Side-chain edits in a minibinder against a Bacteroidota general stress protein

The site on this target, an FMN-binding split barrel domain, poses a problem of mixed chemistry. Its strands expose aliphatic and aromatic side chains beside a cluster of arginine and lysine, so a binder must cover nonpolar surface while accommodating positive charge.

Target sequence: MKLTNAAREIMSAAGTCALITLDEEGRPRVRAMDPFAPEGDFTVWFGTNSKSRKVNQIENDPRVTLYYLDGDASGYVMIHGTAQLINDPFEKEKRWKDAWEAFYKDKTEDYLLIKVSPIWMEVSSTSRGIYGDTITWQPPKVLFESVP

Starting binder, 63 residues: VTIDEAVEVIIAALRILVEDGLMTPSEAARSSLDEDYDDVAAFYSSSEFREYLRRRLEEEGFL

A model of the two together, with the target as the first chain:
Amino acid sequence: MKLTNAAREIMSAAGTCALITLDEEGRPRVRAMDPFAPEGDFTVWFGTNSKSRKVNQIENDPRVTLYYLDGDASGYVMIHGTAQLINDPFEKEKRWKDAWEAFYKDKTEDYLLIKVSPIWMEVSSTSRGIYGDTITWQPPKVLFESVP
Amino acid sequence: VTIDEAVEVIIAALRILVEDGLMTPSEAARSSLDEDYDDVAAFYSSSEFREYLRRRLEEEGFL
């Protein structure tokens, strides 16, 4: 099975992921998110509150890491990328979940998108036979080429 | 997404940060406990989620 196929299966089945941002001192901050399914190029979108701490952190430093667990502690997908904050009404309407009506008091003002563009990812899954290197223990990696 | 699934992915991520030497266990716990949880807590209050996360972090030895 190709690494990208395994990663997509893990990400689609997970239902949630950790988003790791950097605070003003460069320290990691971690919370669970409700991701949209990865796009063909592994771009990942989130909806969030425009006034949340994670938005301020991304404004200060756009480097982020996504972390998805594979089922039954079989492994994970870790994506290192950059985040952009997107407030375009067309993109926001396209990426709306009806259940979010309960969260966003003012959809125009309180609802913001995070677009994570991947740089590279690690994939590990014992159930899929994807193991780390026996010497370095590093999982296999996928590099994404950025369009300049 | 259940509260357990959200907490499990957080704990797994924090464990990596501690193992990589980026944070002490207590720093890792604060890095998550002080965050906003409105994005995941569709069916739970932020205080319920944070209390559950704190208990799990204590169980896992972060606190």

All structures and outcomes here are unverified predictions from a structural model, not measurements. Edits are to the binder, and each variant is built from and compared with the incumbent, the best design so far.

Round 1. With I to L at position 10, S to Q at 31, D to A at 36 and V to A at 40, the interface is predicted to bind no differently. The binder's A36 gives up a salt bridge to target R53, and its A40 loses contact with target A32 and M33. Binder E35 now pairs with that arginine, which may compensate. The incumbent stays.

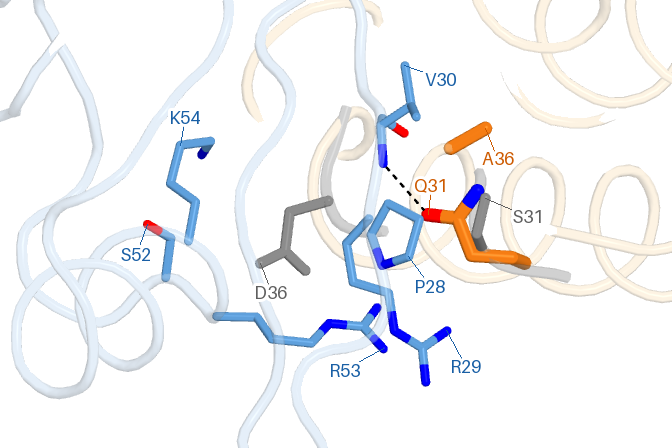
S to Q at 31 and D to A at 36 near target R29, V30 and R53, with old side chains gray, new ones orange and target residues blue. Dashes in these pictures mark polar contacts in a single prediction; the description keeps to bonds found in a majority of the models.

Round 2. The variant with A to L at position 12 and A to M at 13 is predicted to bind far less tightly than the incumbent. Both alanines, in the first helix, face target Y67. The leucine keeps its partners and the methionine also reaches target I20 and V30, yet binder I16 loses target M78. The added bulk may hold the helix away, and neither edit is kept.

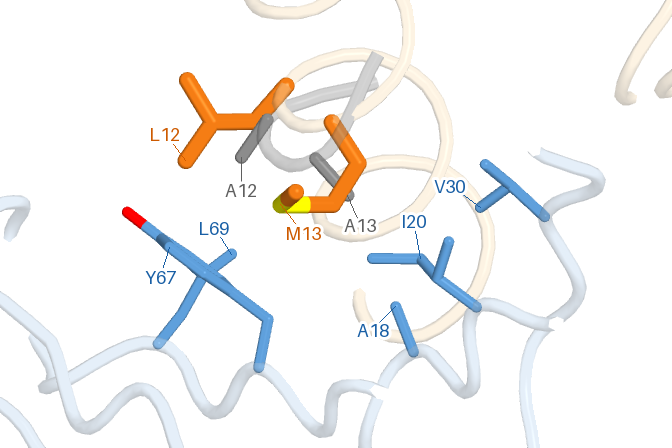
A to L at 12 and A to M at 13 beside target I20, V30, Y67 and L69.

Round 3. S to M at position 32, in the second helix, appears detrimental to predicted binding. Methionine still touches target V30 but cannot make serine's hydrogen bond to its backbone, and binder S31 loses its backbone bond there too. A long side chain probably fits poorly so near the strand, and serine stays.

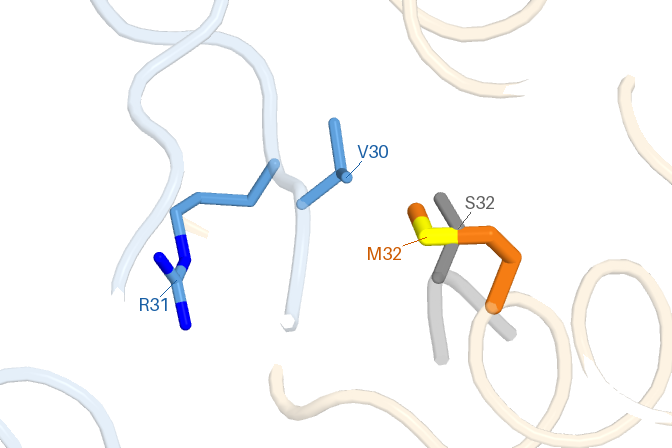
S to M at 32 beside target V30 and R31.

Round 4. For V to S at position 1 with V to E at 9, the modelled interface binds worse. The serine loses target G15 and T16. The glutamate trades valine's nonpolar contacts with target C17, A18 and Y67 for hydrogen bonds to T16 and nearby backbone, which may not repay the cost of burying a charge. Both edits are dropped.

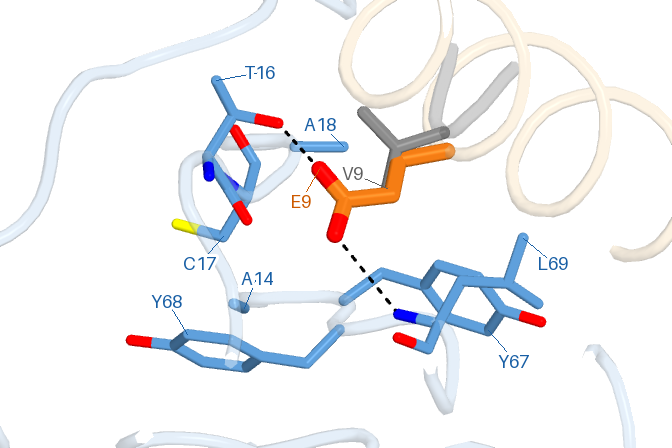
V to E at 9 among target T16, C17, A18, Y67 and L69.

Round 5. The variant with E to Q at position 35 is expected to bind about as tightly as the incumbent, which stays. This loop residue loses its salt bridges to target R29 and R31 but hydrogen-bonds to R31 and, through its backbone, to R53. A neutral polar group seems sufficient here.

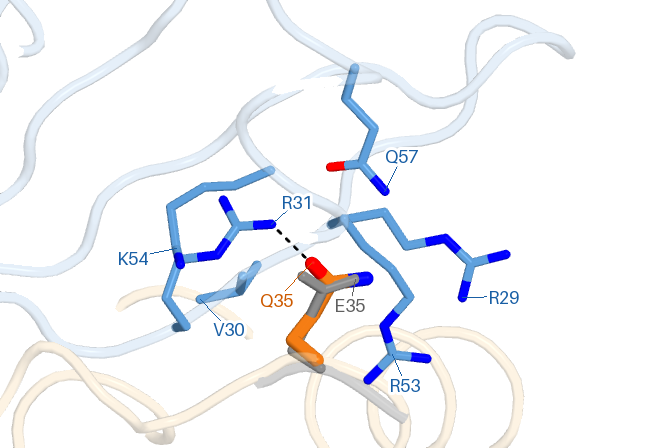
E to Q at 35 near target R29, R31 and R53.

Round 6. A to L at position 12 with L to F at 17 appears detrimental in the prediction. The phenylalanine extends from target P28 to I20 and V30, but binder L12 loses target Y67 and binder I16 again loses M78. The leucine, shared with round 2, is suspect though not isolated. Neither edit is kept.

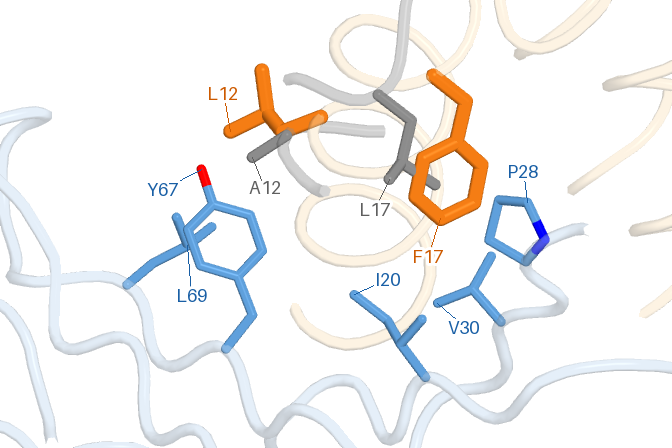
A to L at 12 and L to F at 17 beside target I20, P28, V30, Y67 and L69.

Round 7. With V to L at position 1 and A to M at 41, the computed interface binds no differently. The leucine keeps target T16 but not G15, and the methionine, like alanine, only grazes target F103. Their extra carbon finds little to cover, and the incumbent stands.

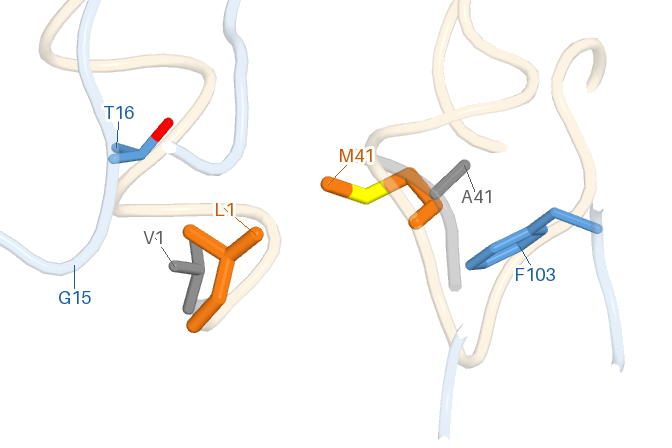
V to L at 1 and A to M at 41 near target G15, T16 and F103.

Round 8. The variant with V to I at position 1 and L to E at 14 is predicted to bind far less tightly, and is discarded. It cannot be placed reliably on the target, so its contacts are unknown. Since position 1 has just tolerated leucine, the likelier cause is a charge replacing the nonpolar contact with target V30.

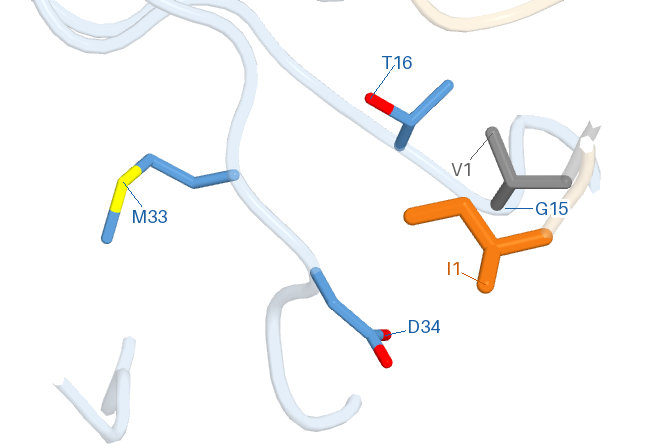
V to I at 1 near target G15, T16, M33 and D34.

Round 9. L to V at position 14 with I to V at 16 appears inconsequential for predicted binding. The first valine still meets target V30, and the second Y67 and M78. Shorter nonpolar side chains seem adequate, but the incumbent remains.

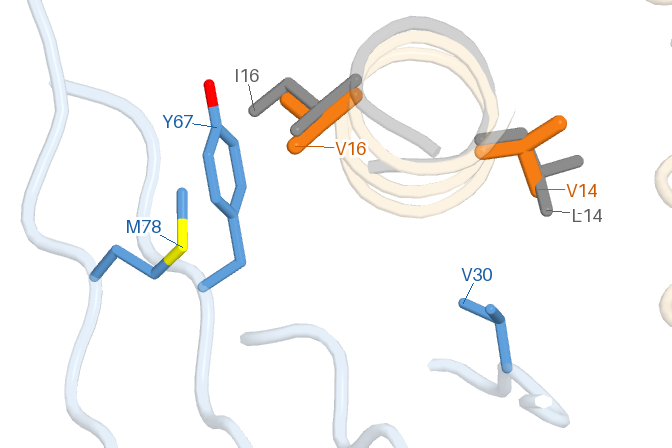
L to V at 14 and I to V at 16 against target V30, Y67 and M78.

Round 10. For E to R at position 5, the interface is predicted to bind better. Glutamate only brushes target T16, whereas arginine reaches from the first helix to hydrogen-bond with the backbone of target A14 and L69. Its length and its donor groups, well suited to backbone carbonyls, probably explain the gain. This variant becomes the incumbent.

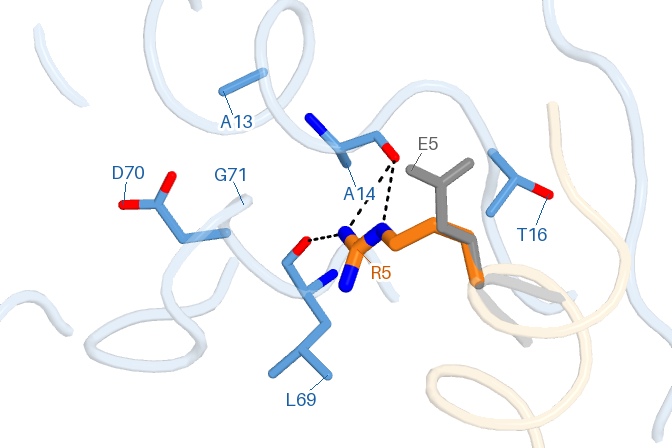
E to R at 5 near target A14, T16 and L69.

Round 11. The variant with E to Y at position 35 is modelled as binding less tightly than the incumbent, and is dropped. Tyrosine rests against target R31 without the salt bridges to R29 and R31. Glutamine also lacked these, so the likelier fault is a bulky ring that supplies no replacement hydrogen bond.

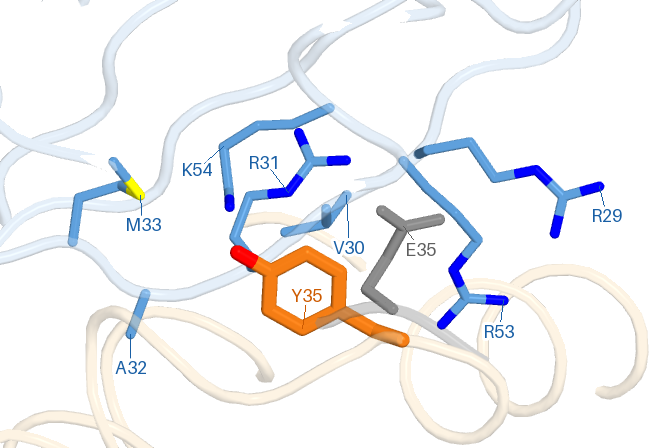
E to Y at 35 near target R29, R31 and R53.

Round 12. V to F at position 9 appears severely detrimental to predicted binding. The ring keeps target C17 and adds A14, T16, Y68 and L69, but loses A18 and Y67. It seems too large for valine's recess, so valine stays.

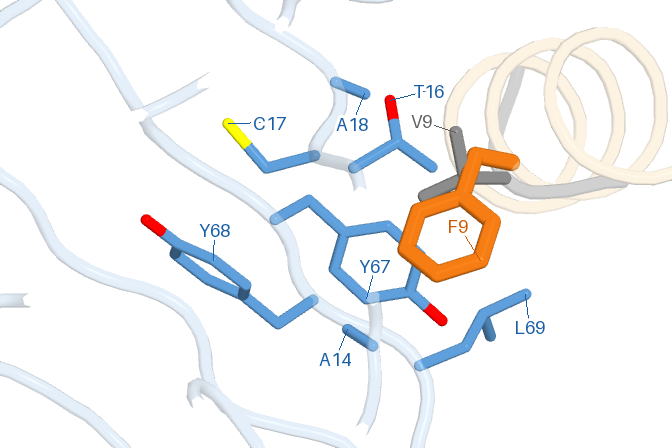
V to F at 9 among target A14, C17, A18, Y67 and L69.

Round 13. With L to F at position 57 and E to R at 59, the modelled interface binds no differently. Both lie in the third helix, with no lasting target contact before or after. The incumbent is unchanged.

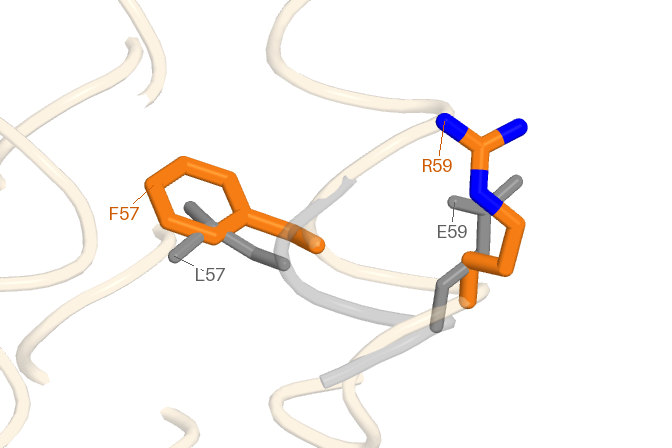
L to F at 57 and E to R at 59, with no target residue close enough to draw.

Round 14. The variant with A to L at position 12, I to W at 16, S to Y at 31 and A to W at 42 is predicted to bind far less tightly. The original residues meet target Y67, L69, M78, R29 and F103, but the variant has no dependable placement. Crowding is plausible, though no single edit can be blamed, and all are dropped.

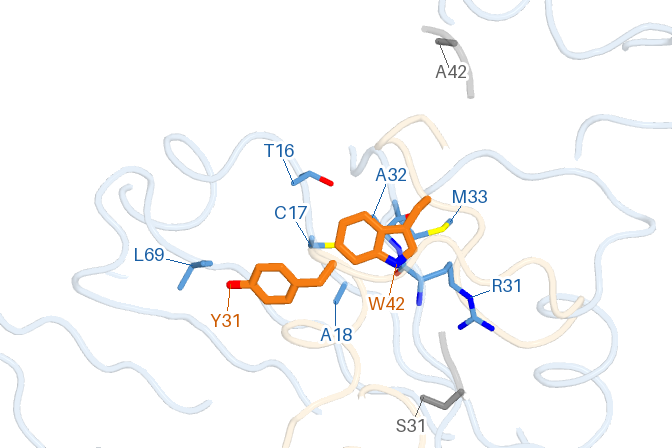
S to Y at 31 and A to W at 42, with the variant laid onto the earlier design's pose near target T16, R31, A32 and M33.

Round 15. D to R at position 20, S to A at 31 and 32, and V to A at 40 together appear beneficial to predicted binding. Where aspartate made no lasting contact, arginine forms a salt bridge with target E122. Binder A31 keeps contact with target R29 but loses its hydrogen bonds, and binder A32 only skims V30. Position 40 shifts from target A32 to the aromatic W100, F103 and Y104. The new charge pair may contribute, but no edit is isolated. All enter the incumbent.

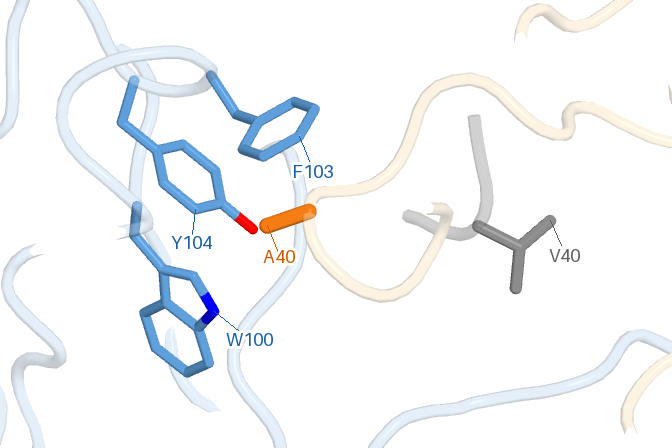
V to A at 40 near target W100, F103 and Y104, with the old binder laid onto the new pose.

Round 16. For V to Y at position 9 with A to V at 31, the computed interface binds worse. The new valine still meets target R29. The tyrosine hydrogen-bonds to the backbone of target T16 and L69 but loses Y67, and binder R5 loses its bond to L69. As in round 12, a ring seems too large here. Neither edit is kept.

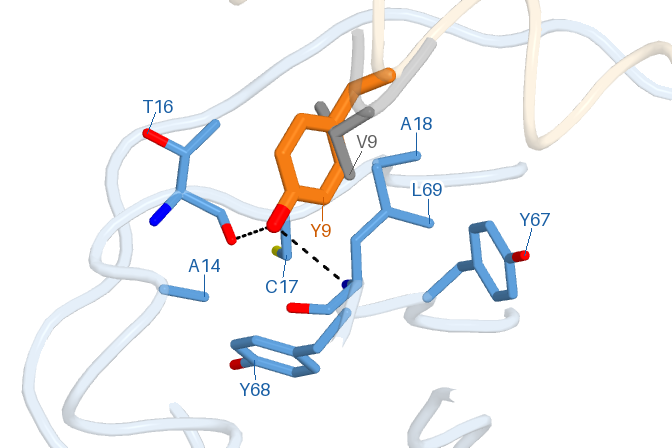
V to Y at 9 among target T16, C17, Y67 and L69.

Round 17. The variant with A to L at position 6 and I to S at 16 is predicted to bind more tightly, and becomes the incumbent. Leucine lies against target T16 and A32, where alanine hardly reached A32. Serine largely gives up isoleucine's contacts with target Y67, Y76 and M78, while binder R5 settles against target A14 and L69. The new nonpolar contact may be responsible, or the smaller residue may let the helix sit better.

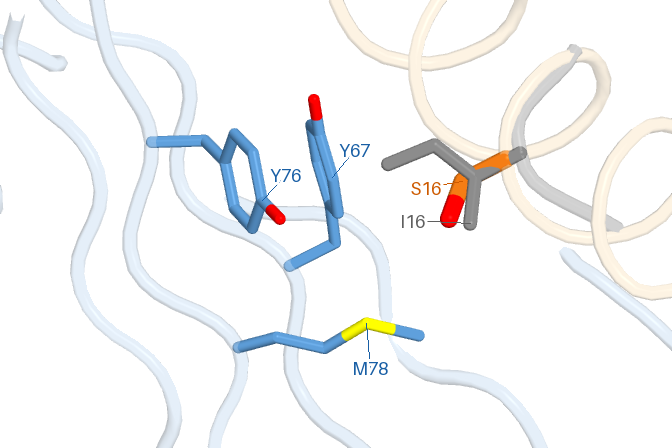
I to S at 16 beside target Y67, Y76 and M78.

Round 18. R to A at position 30, D to K at 34, A to L at 40 and A to M at 42 together appear detrimental to predicted binding. Position 30 makes no lasting contact either way, the leucine loses target M33, and the methionine adds W100. Lysine forfeits aspartate's salt bridges to target R29 and R53 and brings a like charge near them, a plausible but unisolated cause. The incumbent stays.

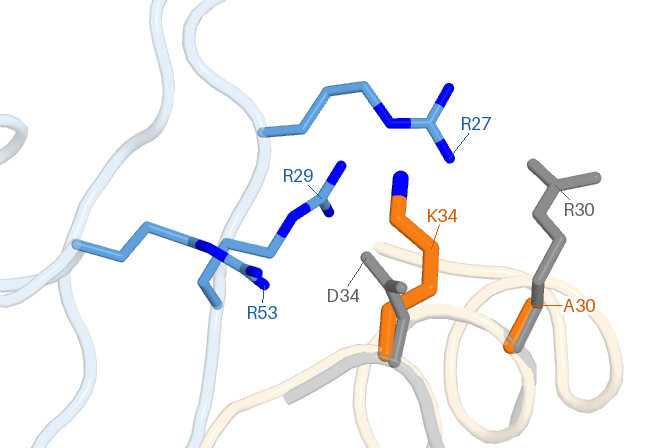
R to A at 30 and D to K at 34 near target R27, R29 and R53.

The best design is that of round 17, carrying R5, L6, S16, R20, A31, A32 and A40. It is predicted to bind far better than the start, with a confidently modelled interface.

Final binder: VTIDRLVEVIIAALRSLVERGLMTPSEAARAALDEDYDDAAAFYSSSEFREYLRRRLEEEGFL

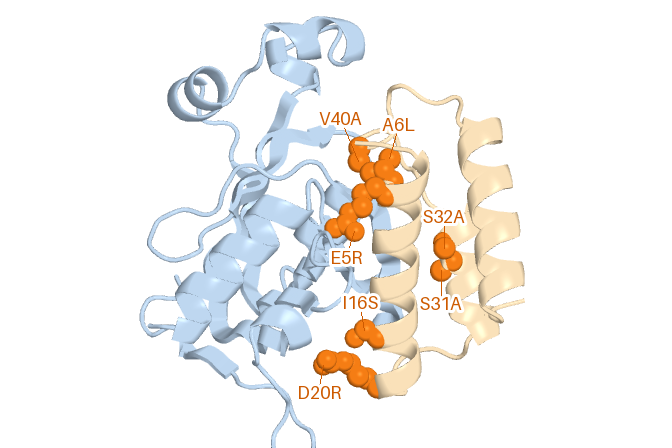
The final complex, with the target pale blue, the binder pale orange and side chains that differ from the start as orange spheres.

The predictions favor a first helix that fits closely against the target's strands. Its nonpolar face uses leucine at 6, valine at 9, alanines at 12 and 13 against target Y67, and aliphatic residues at 10, 14 and 17 over target A32, V30 and P28. Arginine at 5, bonding to target backbone, is the only gain isolated to one edit. Arginine at 20 pairs with target E122, and positions 16, 31, 32 and 40 can be small.

Binder D34, E35, D36 and D39 complement target R29, R31, R53 and K54, although glutamine serves at 35 and the charge at 36 seems dispensable. The predictions disfavor an aromatic ring at 9, methionine at 32 and tyrosine at 35. On evidence from combined edits only, they also disfavor acids at 9 or 14, larger residues at 12 and 13, and lysine at 34.